The target is the lysozyme inhibitor LprI N-terminal domain-containing protein from Paraburkholderia.

Target sequence: MMQAIRKFIPLFALLFLVQANASQTTDPECLNHLGGGQGDVECYGGLTNMVVADSKSTYLKIFKTIPKNNPNSTRLKAYATAQDHDTQFCKLKMQAPSGWVSDSSAPLLNMYDAVYAECVYDLRKSENKFLHDVLDSINK

Starting nanobody, numbered sequentially: QVQLVETGGGLVQPGGSLRLSCTASGFTSSIVFATWYRQAPGKQRELVAVIIDDDDRTNYTDSVRGRFTISRDNTKNMVYLQMNSLKPEDTAVYYCNVLFLSSWGQGTQVTVSS

The two are predicted to dock like this:
Amino acid sequence: MMQAIRKFIPLFALLFLVQANASQTTDPECLNHLGGGQGDVECYGGLTNMVVADSKSTYLKIFKTIPKNNPNSTRLKAYATAQDHDTQFCKLKMQAPSGWVSDSSAPLLNMYDAVYAECVYDLRKSENKFLHDVLDSINK
Amino acid sequence: QVQLVETGGGLVQPGGSLRLSCTASGFTSSIVFATWYRQAPGKQRELVAVIIDDDDRTNYTDSVRGRFTISRDNTKNMVYLQMNSLKPEDTAVYYCNVLFLSSWGQGTQVTVSS
Repeated sequence: MMQAIRKFIPLFALLFLVQANASQTTDPECLNHLGGGQGDVECYGGLTNMVVADSKSTYLKIFKTIPKNNPNSTRLKAYATAQDHDTQFCKLKMQAPSGWVSDSSAPLLNMYDAVYAECVYDLRKSENKFLHDVLDSINK
Repeated sequence: QVQLVETGGGLVQPGGSLRLSCTASGFTSSIVFATWYRQAPGKQRELVAVIIDDDDRTNYTDSVRGRFTISRDNTKNMVYLQMNSLKPEDTAVYYCNVLFLSSWGQGTQVTVSS
């Protein structure tokens, strides 16, 4: 019994560690779509739509607190504009793995589209966190 | 809760055009990702077009590439599918989706017949 348990402990421990790591991801729904680019694009797309909606609400809350003629109104608008433009750089992440090929003959919603969608989600999530940090810090 | 309403379908001759619209009521902000699907009688629902993010990253299934254009107007929370050079093979119920698989609208029927 104890000798047989020791012989299987390395494999059993490795299986548990792998299973535990797989269950601790930040986006488990999108990881559950490991079988295709389409599922991942749709998952990240939905998450992005939700986080962008929250960011716009948060932006408006911050904007309302800024006094008239204060230069931070312009800074907040400039920040939001810059974030909208930054998502174009996700094309670098999408096209690098293919050797910089922008071939329109590729299958719809392939794995490169999933890389792009995840990149966009990550940028929009980072913007959301920044806006919430600003909002939460007002008058503190 | 988001409610999806597709409009703009109808009966059209081959070579004709239609513009489908999708309203995402209850979603009060910009739509960054959107998709169009279609389902012909007796077939599985298939992806037709996708728009990803605020730039012009779009993609299409091969059978509609060059004929269909997906777009959005975030001031109206609208998603569109412009369909040109329509063929009988495009006959289907068309659905939009802005959230992954959690809600479908009634769809809008497109019929292309001579």

All structures and binding effects here were computed, not measured.

## Mutant 1: I31T/F33M/N59Y/F100L

In the starting binder, our first baseline, I31 grazed target N49, while F33 lay against G45 and hydrogen-bonded to N49 through its backbone. Binder N59 touched target L108, and F100 touched E42 and C43.

The mutant's predicted affinity fell sharply. It could not be placed reliably on the target, so no single replacement could be blamed.

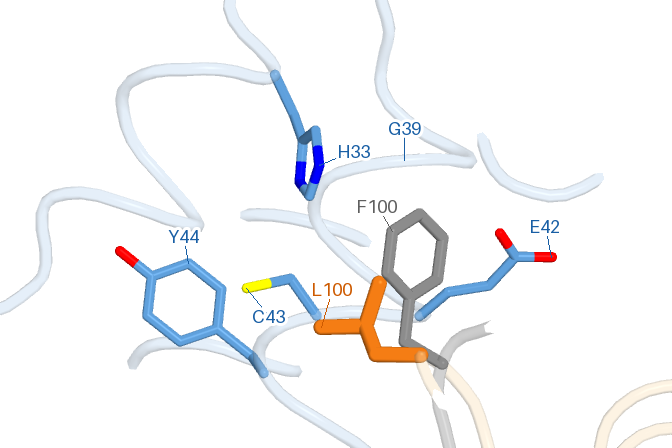
F100L overlaid on the baseline's pose near target E42 and C43, with the old side chain gray, the new one orange and target residues blue. Here and below, any dashes link polar atoms that lie close in one sampled model; the description keeps to bonds found in a majority of the models.

## Mutant 2: I31Y/D53T

Binder I31 only brushed target N49, whereas D53 hydrogen-bonded to T87 and rested against Y116 and V120.

This pair was predicted to reduce affinity, and no dependable pose emerged. Threonine may have disrupted D53's contacts, or tyrosine may have crowded position 31.

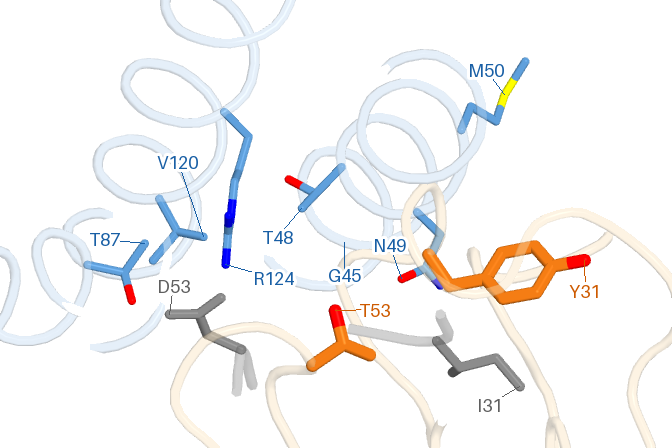
I31Y/D53T overlaid on the baseline's pose, with target N49, T87 and V120.

## Mutant 3: S30P/N59D

Binder S30 hydrogen-bonded to target K56, and N59 leaned on L108.

Modelled binding was preserved, and the baseline stayed. Proline gave up the hydrogen bond but still touched K56. Aspartate kept the L108 contact while bringing a negative charge near target D113. Apparently these changes cost little, or offset each other.

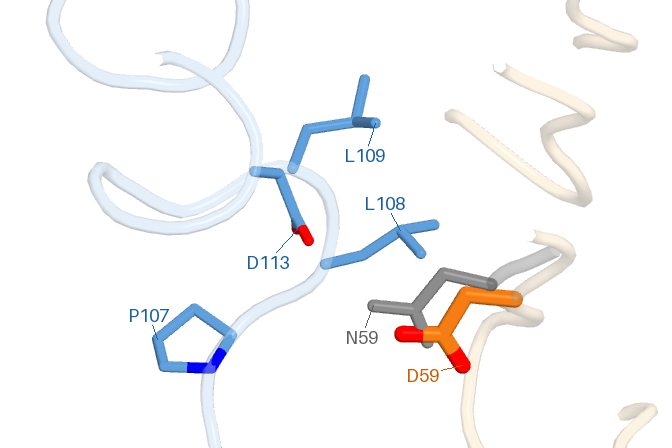
N59D beside target L108 and D113.

## Mutant 4: D54N

D54, in the binder's CDR2, had no stable contact with the target.

The replacement made the nanobody a better predicted binder and became the baseline. Asparagine just reached target D84. It is about the size of aspartate but neutral, so it probably relieved repulsion between two acids.

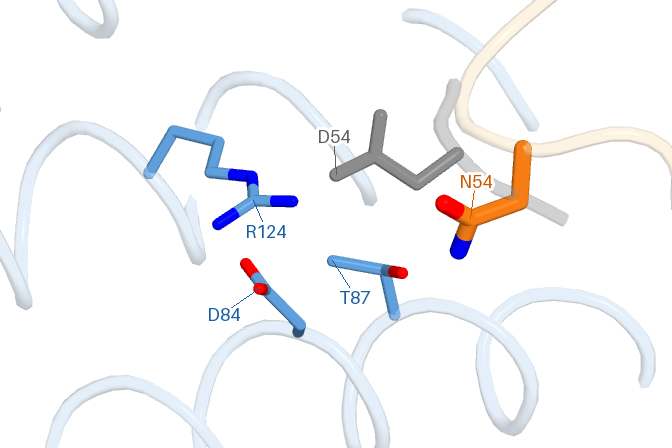
D54N with target D84, T87 and R124.

## Mutant 5: F33M

Binder F33 sat against target V41, E42 and G45, its backbone hydrogen-bonded to N49.

Predicted affinity decreased. Methionine kept G45 and the backbone bond and reached A117, but lost V41 and E42. Binder I52 and F100 also shed contacts. A flexible chain likely covered this helix surface less well than a flat ring.

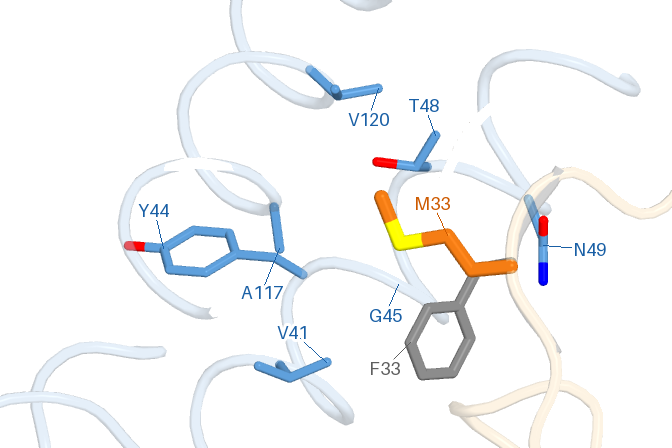
F33M among target V41, G45, N49 and A117.

## Mutant 6: S30T/I52Y/R57H/N59S

Binder S30 hydrogen-bonded to target K56, I52 touched V41, Y116 and A117, and N59 touched L108. Binder R57 lay along M94 and Y116 and formed a salt bridge with D113.

The set was predicted to enhance affinity and was carried forward. Binder H57 kept M94 and Y116, added K91 and hydrogen-bonded to D113. S59 also bonded to D113 and touched L109, while Y52 rested on Y116 and A117, and T30 only skimmed V52 and K56. Framework R65 gained a hydrogen bond to the backbone of target A106. The new polar network plausibly outweighed the lost salt bridge, though the credit could not be divided.

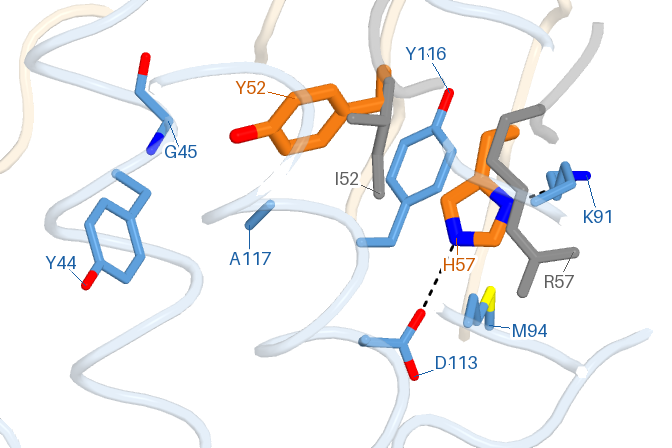
I52Y and R57H with target K91, M94, D113 and Y116.

## Mutant 7: D55G/S59N

Binder D55 rested on target Q88, while S59 touched L109 and hydrogen-bonded to D113.

Computed binding was impaired. Glycine lost Q88, asparagine returned to L108 without the D113 bond, and binder R65 let go of A106. Serine may suit this spot better, but glycine could also have loosened the loop.

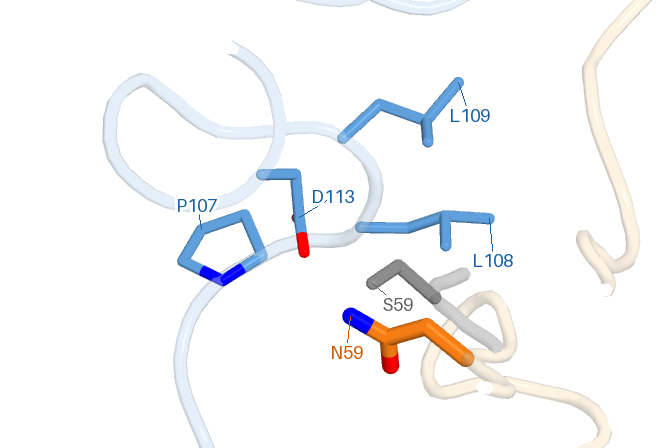
S59N near target L108, L109 and D113.

## Mutant 8: I31Q/V32F/H57R/F100K

Binder I31 grazed target N49, and V32 touched N49 and V52, with a backbone hydrogen bond to N49. Binder H57 engaged K91, M94, D113 and Y116, and F100 touched E42.

The result was a far poorer predicted binder with no trustworthy pose. Extra bulk in CDR1 was one possible cause. As in mutant 1, F100 had also been replaced, though never on its own.

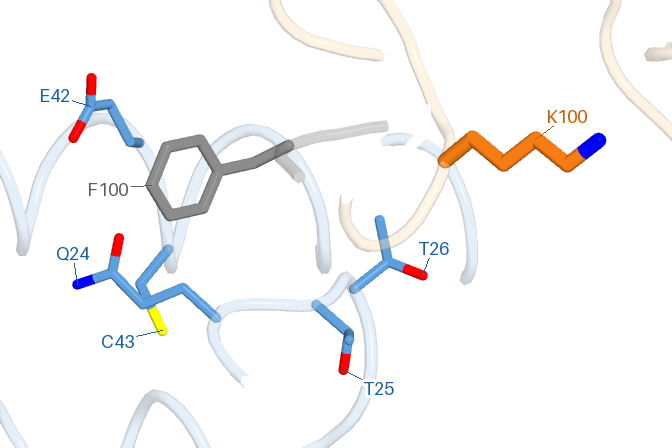
F100K overlaid on the baseline's pose, near target E42 and C43.

## Mutant 9: F33L

Binder F33 still covered target V41, E42 and G45 and made its backbone bond to N49.

Predicted affinity decreased. Leucine retained only G45 and the backbone bond. Binder S29 picked up K56, but V32 lost its packing against N49. Together with the methionine result, this suggested that hydrophobicity could not substitute for the ring's shape in this pose.

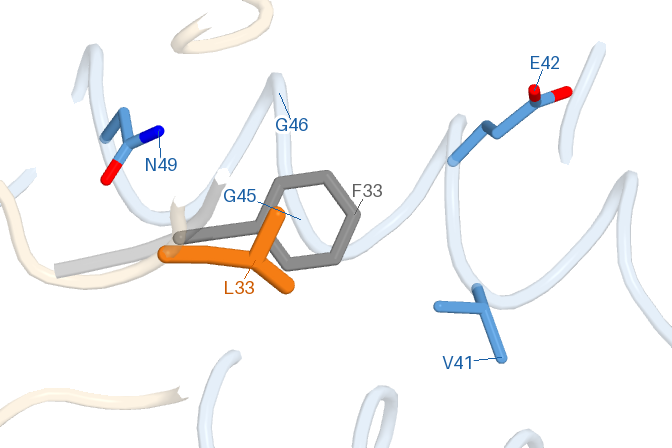
F33L with target V41, E42, G45 and N49.

## Mutant 10: I31L/F33H/Y52E/S102V

Binder I31 brushed target N49, F33 covered V41, E42 and G45, Y52 rested on Y116 and A117, and S102 grazed T25.

The combination was predicted to preserve affinity and was not adopted. The nanobody, however, sat in a different pose. Its H33 touched target K77, E52 formed a salt bridge with that lysine, V102 met D84, and L31 had no lasting contact. The tie therefore said little about what the original site tolerates.

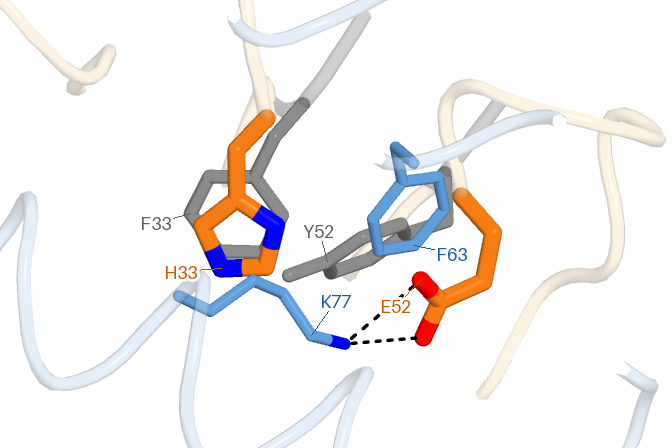
F33H and Y52E with target F63 and K77, the old binder overlaid on the new pose.

## Mutant 11: I31G

Binder I31 had only its marginal contact with target N49.

Modelled binding was greatly improved, giving a new baseline. Glycine itself barely reached target T48, V52 and R124, but CDR1 rearranged around it. Binder T28 and T30 gained backbone hydrogen bonds to K56, and T28 added another through its side chain. In exchange, F27 and S29 left target A53, and V32 lost its backbone bond to N49. Glycine's small size and backbone freedom probably let the loop settle against the lysine.

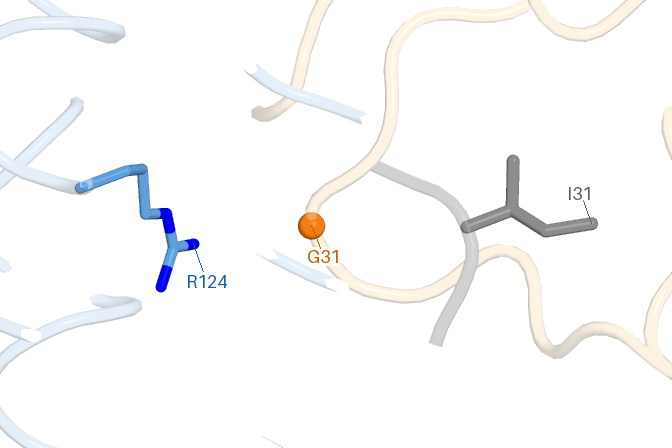
I31G near target R124, the old binder overlaid on the new pose.

## Mutant 12: S29F/N54S

Binder S29 had no consistent target contact, and N54 skimmed Q88 and Y116.

The pair made a better predicted binder and became the baseline. F29 also stayed off the target, and S54 only brushed Y116. Binder D53 gained packing against Y116, while S59 lost its bond to D113. These contacts did not clearly explain the gain.

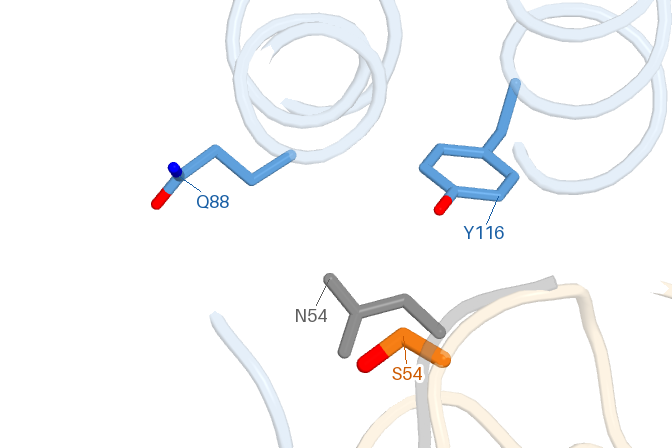
N54S with target Q88 and Y116.

## Mutant 13: T58I

Binder T58 made glancing contact with target P107.

Predicted affinity was maintained, and threonine stayed. Isoleucine touched P107 just as lightly, suggesting a peripheral position. Hydrogen bonds appeared from binder D56's backbone to K91 and from S59 to D113, without evident benefit.

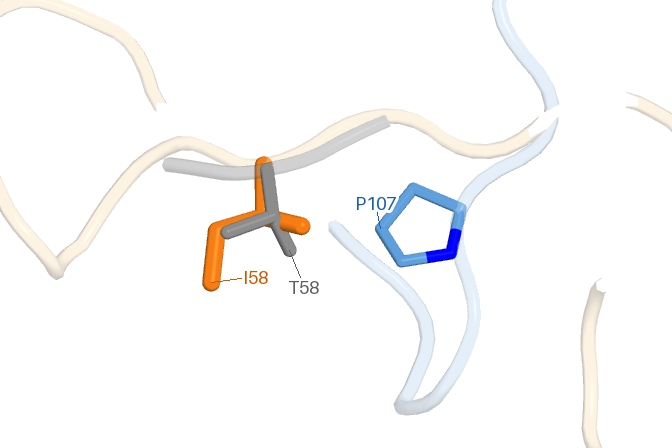
T58I beside target P107.

## Mutant 14: V50L/D56E/S59A/L99H

Binder V50 rested on target V41, D56 grazed K91, S59 touched L109, and L99 lay against E42 and G45.

These replacements were predicted to reduce affinity. L50 barely met V41 and L109, E56 lost contact, A59 kept L109, and H99 kept E42 but not G45. Binder H57 also left M94, and D53 no longer packed against Y116. Weaker packing on the helices likely outweighed gains elsewhere, including binder L47's contacts with L108 and L109.

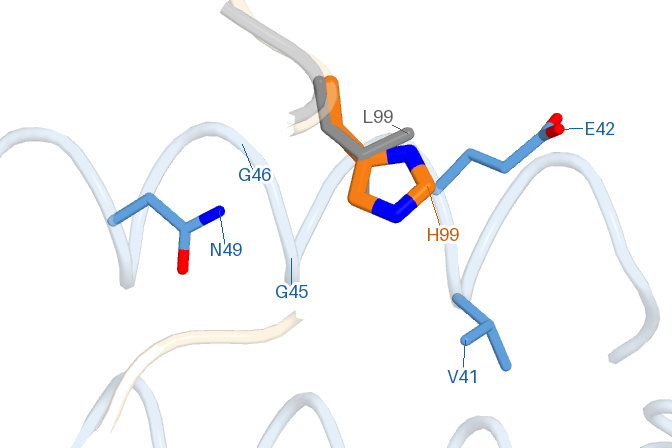
L99H with target V41, E42 and G45.

## Mutant 15: F33P/D53T/S54V/L99I

Binder F33 touched target G45, A117 and V120 and bonded to N49 through its backbone. Binder D53 hydrogen-bonded to T87 and Y116, S54 brushed Y116, and L99 touched E42 and G45.

Computed binding was severely impaired, with no reliable pose. Proline lacks both an aromatic ring and a backbone NH, making it a plausible culprit. However, D53T had also featured in the weaker mutant 2, and neither was isolated.

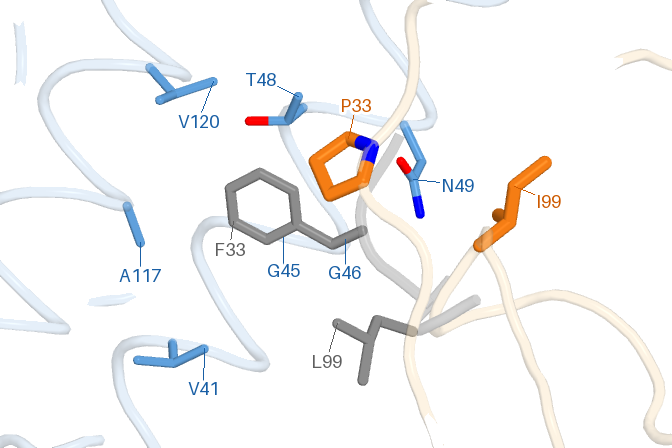
F33P and L99I with target G45, N49, A117 and V120.

## What the predictions favor

The best design was mutant 12, which carried S29F/S30T/I31G/I52Y/D54S/R57H/N59S relative to the start. It was predicted to bind far better, with a confidently modelled interface.

Final sequence: QVQLVETGGGLVQPGGSLRLSCTASGFTFTGVFATWYRQAPGKQRELVAVIYDSDDHTSYTDSVRGRFTISRDNTKNMVYLQMNSLKPEDTAVYYCNVLFLSSWGQGTQVTVSS

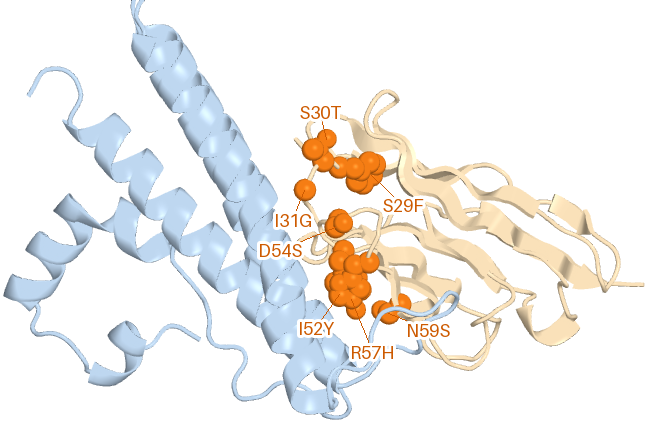
The final complex, with the target pale blue, the binder pale orange and side chains that differ from the start as orange spheres.

The predictions favored hydrophobic cover on the target's helices: binder F33 over G45, A117 and V120, V50 on V41, and L99 on E42 and G45. Polar contacts framed that patch. Target N49 bonded to the backbones of binder F33 and V98, E42 to Y37, and K56 to T28 and T30, an arrangement that came with glycine at 31.

In CDR2, the favored design gathered Y52, D53 and H57 around target Y116, with D53 also bonding to T87 and H57 to D113. Small neutral polar residues suited binder positions 54 and 59, and framework Y60, D62 and R65 held the target's A106–L109 loop.

The clearest things to avoid were an aliphatic side chain at binder position 33 and an acid at 54. Bulk at 31 and replacements of D53 or F100 also looked risky, though that evidence came mostly from combined changes.